# Nanobody substitutions against a non-specific lipid-transfer protein

The starting design is a 113-residue nanobody (VHH) with no reliably predicted position on its target, a non-specific lipid-transfer protein from the IRL clade. All structures and binding outcomes here are computed predictions, and none comes from an experiment.

Target sequence: MKTVAASLMLLLLLVSSSDYEAMLDCKAVTAYLTPCLTYLTGMVETPRAFCCKGARNIVFDASKSMENKKMACNCIKTLAYIVKPRPENAIDLSNKCRIHFPFKISPNIDCSR

Starting design: DVQLQASGGGSVQAGGSLRLSCVASQNVNTFLRLGWYRQVPGSQRERVALIIGSVNLYAGSVEGRFTISRDNAKNSIYLQMNNLKPEDSAVYYCRADDRNSYWGQGTQVTVSS

Folding the sequences together gives this model.
Amino acid sequence: MKTVAASLMLLLLLVSSSDYEAMLDCKAVTAYLTPCLTYLTGMVETPRAFCCKGARNIVFDASKSMENKKMACNCIKTLAYIVKPRPENAIDLSNKCRIHFPFKISPNIDCSR
Amino acid sequence: DVQLQASGGGSVQAGGSLRLSCVASQNVNTFLRLGWYRQVPGSQRERVALIIGSVNLYAGSVEGRFTISRDNAKNSIYLQMNNLKPEDSAVYYCRADDRNSYWGQGTQVTVSS
């Protein structure tokens, strides 16, 4: 392999790795919020520890870029449409997890900012 | 239009088991959400068990005793109810959601002590 080909291959790996780390997707958002579904649907009164950990992970990833923030918002909007959370529980998640969760978990959230 | 037909209710002594069935008029894998609800006279319907995608969710009062499942080949969803208690007595309704919501007609479960 020539020096040019090795450099191009290394550049492609760096770009791929960087692009992957910069992109939050709905699979990850869904996985983070799956432990919250029993609380959001009102089947339990208190979110489980893994729910609050998942919510913190979303906050952390959303803070990395505006792209991640918009992706998280749109993913949460879609998830809320499917899950149909109880509004009271969706609103109180931040308090129950002792975090600042900046997304309204609602199918009506405005992701345009 | 989607039709759901629930069956399998009946009378059983405490500690007993029942299996509820719900047959849909279309393939159950086309729905976003599947579930079983129950209602005691004078109360609102409550969520008992849900299937959302590949995730099964349960009310705290039935977790470990009830199992929701589906059989795509038979266009059916099921609720296996084990270790039944008098407080499980209710009319049980199956529900399916796509963009619309569809209810079964209900099946009575009566658990005597």

Residues are numbered sequentially along each chain, not by an antibody scheme. Every substitution is in the binder, and each variant is built on and compared with the best design so far, called the reference.

## R33W

R33W, in CDR1, makes predicted binding weaker. A flexible, positively charged side chain gives way to a broad aromatic ring. Neither design settles convincingly on the target, so no particular contact explains the loss.

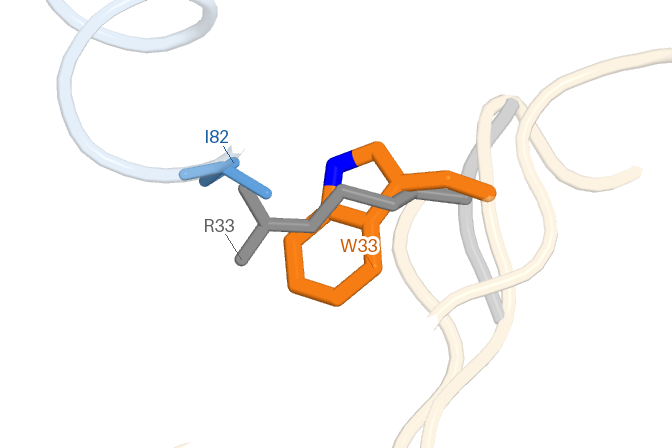
R33W near target I82, with the old binder laid onto the new pose, the old side chain in gray, the new one in orange and target residues in blue. The close-ups each come from a single predicted structure, whose polar contacts are dashed; the text goes by what most predictions agree on, which may be fewer bonds.

## L50V

With L50V in CDR2, predicted affinity falls. Valine keeps the position hydrophobic but is shorter and branches closer to the backbone. Leucine's shape may matter, though the pose is uncertain before and after.

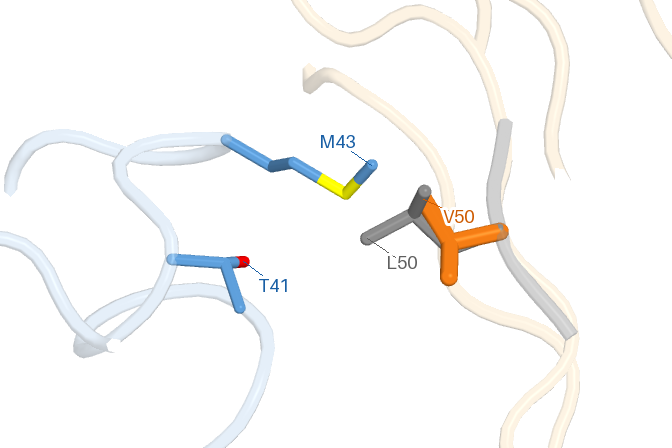
L50V with target T41 and M43.

## R99E

The CDR3 variant R99E scores below the reference. It reverses the charge of a loop residue, but without a dependable pose the loss cannot be assigned to a broken salt bridge or a new repulsion.

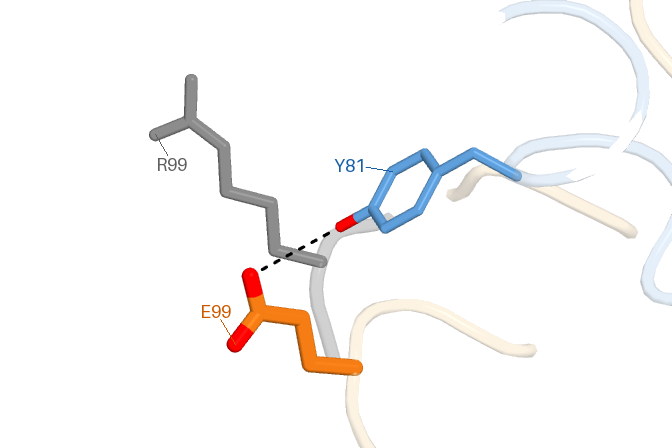
R99E with target Y81.

## I52Q

Computed binding goes down with I52Q. A branched hydrocarbon in CDR2 becomes a polar amide, which is costly to bury without hydrogen-bond partners. That is only a possible cause, because the binder's placement remains unresolved.

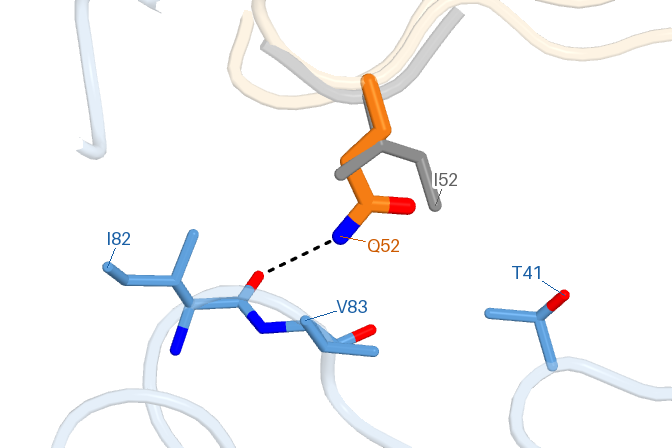
I52Q with target T41, I82 and V83, the old binder laid onto the new pose.

## L57S

The L57S variant is expected to be a weaker binder. Serine removes most of the nonpolar surface at this CDR2 position. Lost hydrophobic packing is plausible, although neither model is firm enough to show it.

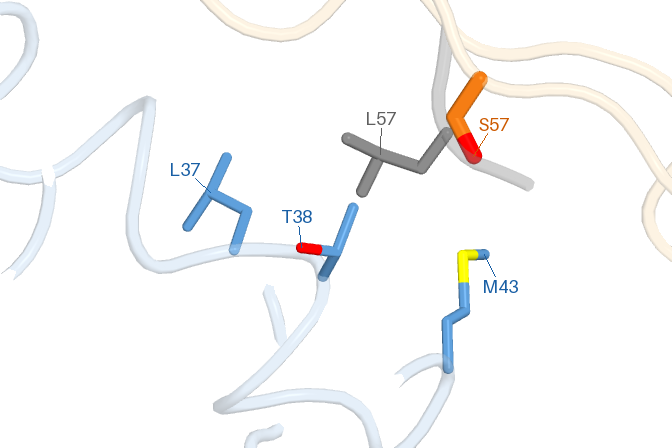
L57S with target L37, T38 and M43.

## I52F+A59I

Predicted affinity falls with I52F+A59I. Both substitutions add hydrophobic bulk to CDR2, one as a ring and the other as a branched chain. No clear binding mode emerges, and the effects of the two cannot be separated.

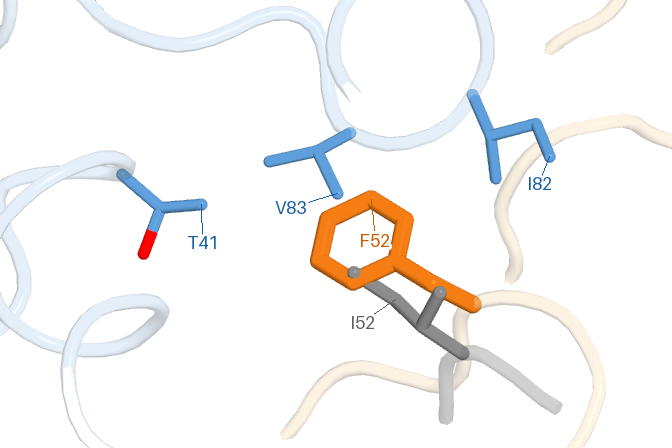
I52F with target T41, I82 and V83.

## V55I

V55I leaves predicted binding about the same. Unlike the reference, this variant has a credible pose, in which I55 of CDR2 rests against T34 and L37 on a target helix. Isoleucine suits the threonine methyl group and the leucine side chain, but its extra carbon brings no clear gain, and V55 is retained.

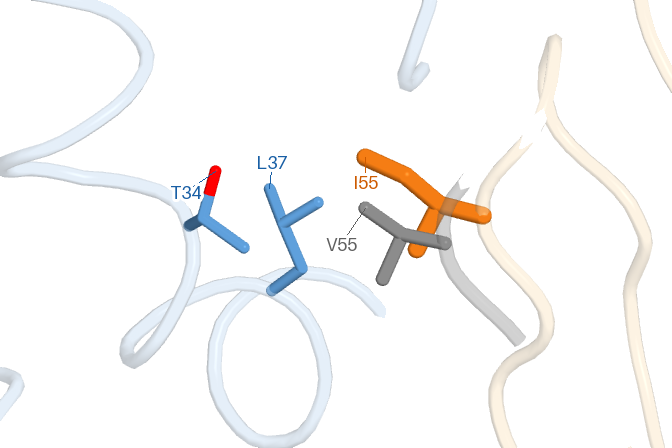
V55I with target T34 and L37.

## I52W

I52W scores below the reference. Tryptophan is largely nonpolar, but much bigger and flatter than the isoleucine it replaces in CDR2. It may fit poorly, though there are no trustworthy contacts to confirm this.

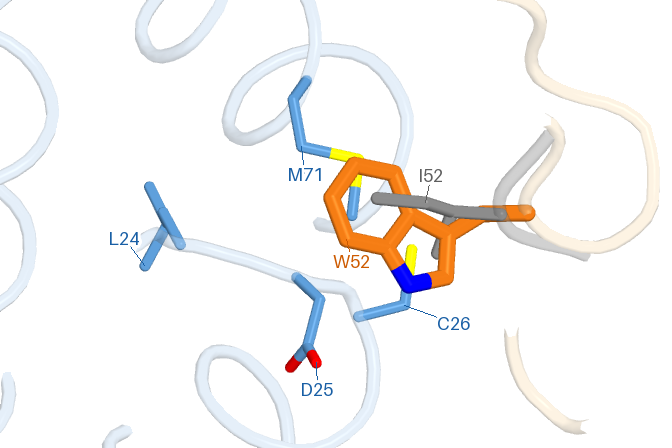
I52W with target L24, D25, C26 and M71, the old binder laid onto the new pose.

## L50I+S101E

Predicted binding is weaker for L50I+S101E. The first substitution moves a side-chain branch in CDR2, and the second adds a negative charge to CDR3. The pose stays uncertain, and this pair alone does not show which is responsible.

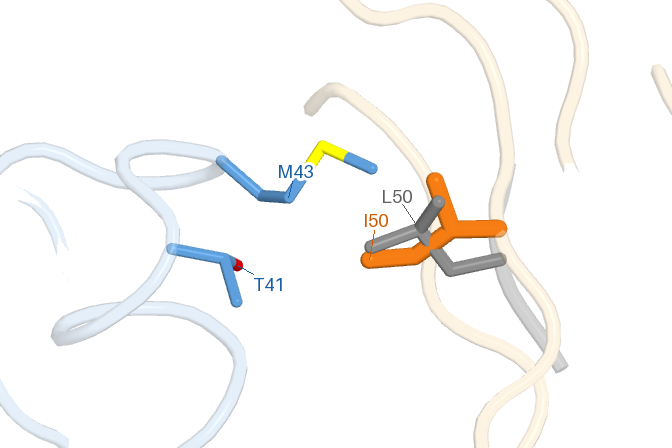
L50I, from the paired variant, with target T41 and M43.

## L50I

On its own, L50I also lowers computed binding, so S101E is not needed to produce a loss. Leucine and isoleucine are the same size, but isoleucine, like valine, branches next to the backbone. This suggests a preference for leucine's shape, although the interface is still undefined.

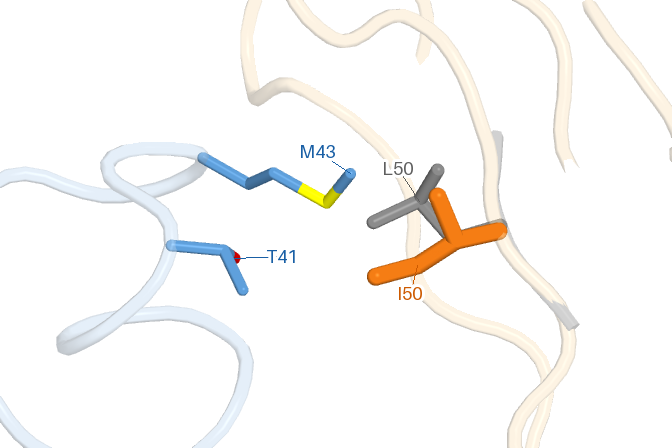
L50I alone with target T41 and M43.

## R33S

Predicted affinity is essentially unchanged by R33S, and the substitution is not kept. Removing arginine's charge and most of its length leaves the placement as doubtful as before. Arginine therefore seems to offer little net benefit at this CDR1 position.

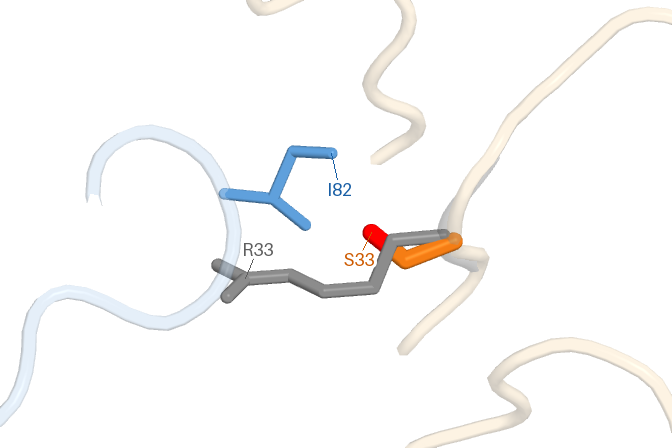
R33S with target I82, the old binder laid onto the new pose.

## L57V+Y58V

L57V+Y58V scores about level with the reference and is not carried forward. Two adjacent CDR2 side chains shrink to valine, with no reliable pose resulting. Set beside L57S, this hints that nonpolar character matters more than size at position 57, but Y58V could be masking a loss.

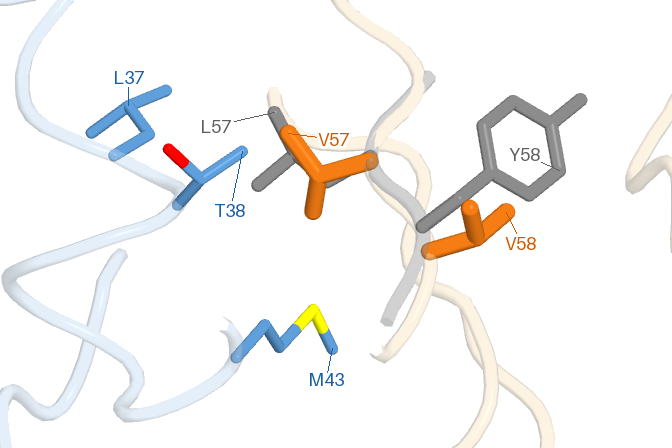
L57V+Y58V with target L37, T38 and M43.

## I52L

With I52L, the design is expected to be a weaker binder. Size and hydrophobicity hardly change, so this CDR2 position appears sensitive to side-chain shape. The models are too uncertain to identify a contact that suffers.

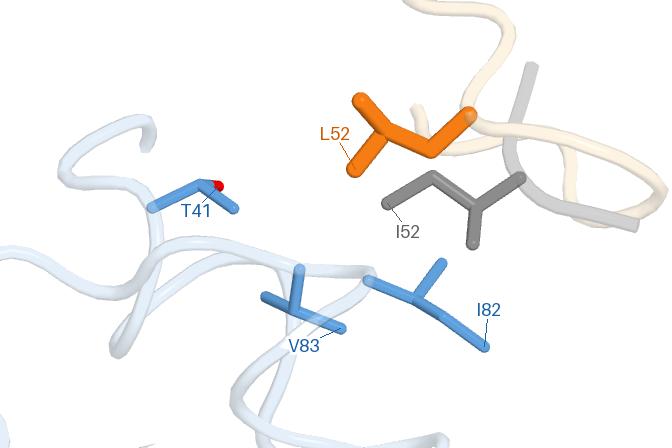
I52L with target T41, I82 and V83.

## L50R

Computed binding goes down when L50R puts a long, charged side chain into CDR2. The unsettled pose offers no explanation. Valine, isoleucine and arginine all fall short here, which points to a preference for leucine beyond simple hydrophobicity.

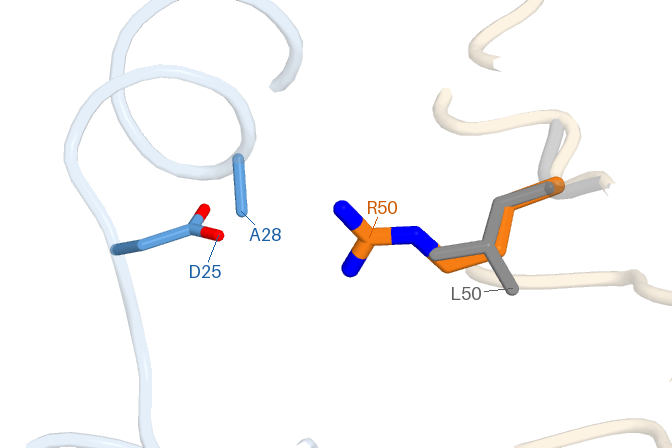
L50R with target D25 and A28, the old binder laid onto the new pose.

## R33N

R33N makes predicted binding far stronger, and this variant replaces the starting design as the reference. Where the R33 design has no dependable placement, N33 in CDR1 forms a hydrogen bond to the backbone of target I82, near the end of a helix.

Backbone groups at helix ends often lack partners within the helix, and a short amide is well suited to supply one. A likely reading is that asparagine has the reach and geometry for this bond, while serine is too short and arginine and tryptophan are too large. Removing arginine cannot be the whole explanation, since R33S does that without a gain.

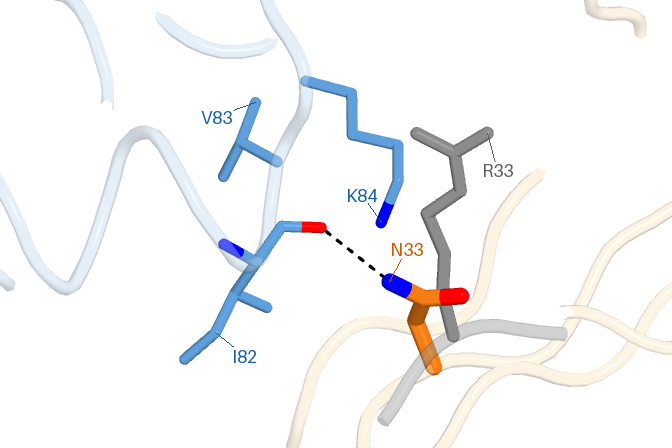
R33N with target I82, V83 and K84.

## D97L+D98L

Predicted affinity rises with D97L+D98L, and both CDR3 substitutions join R33N in the reference. Binder D97 only grazes target K84, whereas L97 packs against it. Position 98 makes marginal contact with target Y81 as either aspartate or leucine.

An acid might seem the natural partner for lysine, but D97 forms no salt bridge in the model. Lysine also has a long hydrocarbon stem on which leucine can lie. The gain may come from this packing or from removing two charges near the interface, and neither substitution is tested alone.

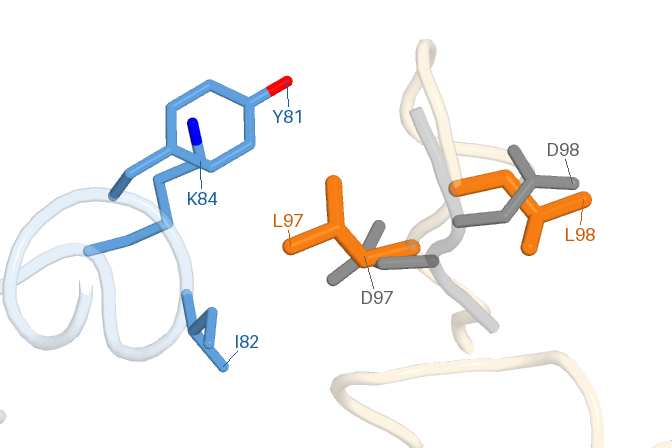
D97L+D98L with target Y81, I82 and K84.

## A59M

A59M scores above the reference and is carried forward with the earlier three substitutions. This CDR2 residue only brushes M43, in a target loop, both before and after. A longer, flexible nonpolar side chain is compatible with that neighbour, but the contacts do not explain the improvement. The earlier A59I came paired with I52F, so it says little about this position by itself.

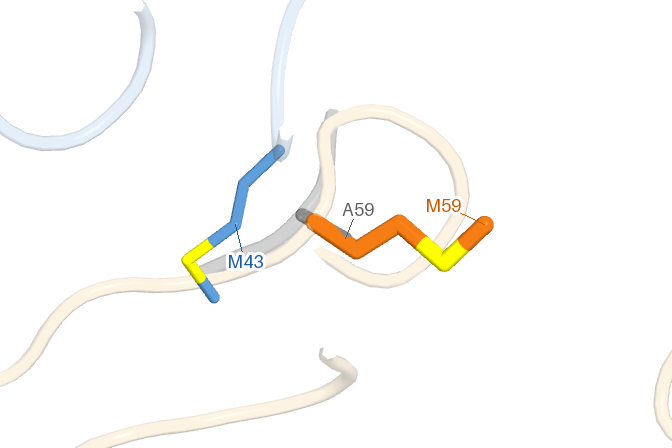
A59M with target M43.

## I52T

Predicted binding is far weaker with I52T, so I52 stays. In the reference, this CDR2 isoleucine packs against target V83; with threonine, the binder no longer has a reliable pose. Threonine keeps the branch near the backbone but is smaller and carries a hydroxyl. Together with the losses for glutamine, tryptophan and leucine on the starting design, this suggests that the site needs both isoleucine's shape and its nonpolar surface.

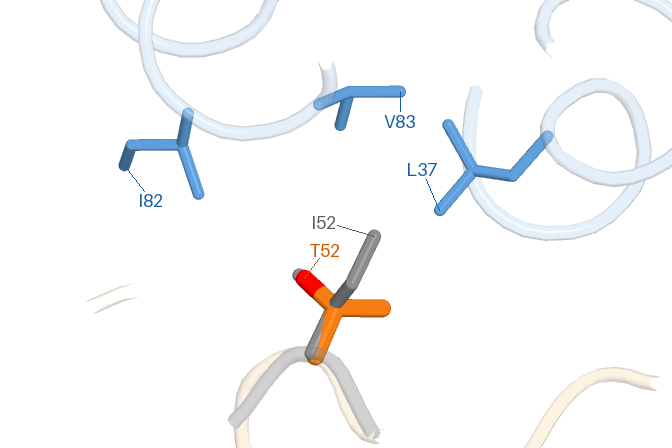
I52T with target L37, I82 and V83, the variant laid onto the earlier design's pose.

## R33N+A59M+D97L+D98L

The best design overall carries R33N+A59M+D97L+D98L. It is expected to be a far stronger binder than the starting design, and its interface is predicted with confidence.

Final design: DVQLQASGGGSVQAGGSLRLSCVASQNVNTFLNLGWYRQVPGSQRERVALIIGSVNLYMGSVEGRFTISRDNAKNSIYLQMNNLKPEDSAVYYCRALLRNSYWGQGTQVTVSS

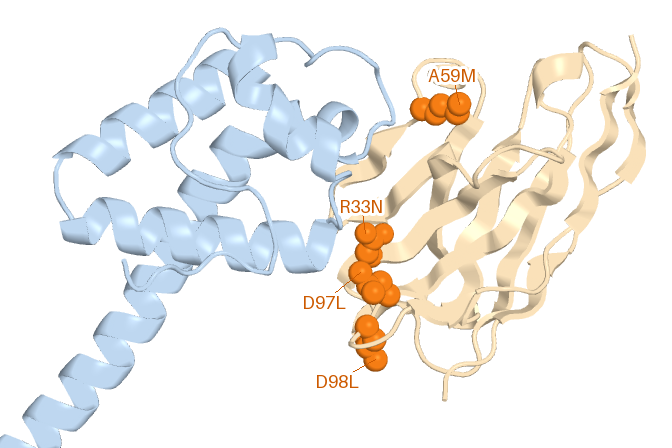
The whole final complex, with the target in pale blue, the binder in pale orange and the side chains that differ from the start as orange spheres.

## What this target wants from a binder

The predictions favor mostly aliphatic packing, supported by hydrogen bonds to the target's backbone. Along target I82 to K84, binder N33 bonds to the I82 backbone, L32 and L97 lie against I82, I52 meets V83, and L97 also covers K84. Asparagine is the preferred residue among those tried at position 33, and isoleucine at 52. Leucines at 97 and 98 are favored as a pair over aspartates.

On the target stretch from T34 to R48, binder V55 packs against T34, L57 against L37, T38 and M43, and L50 against M43. Position 50 does best with leucine, 55 accepts valine or isoleucine, and 57 appears to need a nonpolar side chain. Methionine is favored over alanine at 59 despite its slight contact.

The binder's framework also contributes, although no variant tests it. Its R47 hydrogen-bonds to the backbone of target T41 and K84 and rests on T41 and M43. Binder G60 makes a backbone-to-backbone hydrogen bond with target M43, and binder E63 forms a salt bridge with target R48.

The predictions argue against bulky residues at binder position 33, polar or aromatic replacements at 52, arginine at 50, serine at 57 and charge reversal at 99. Even the conservative L50V, L50I and I52L lower predicted affinity on the starting design, so matching hydrophobicity alone does not appear to be enough at those positions.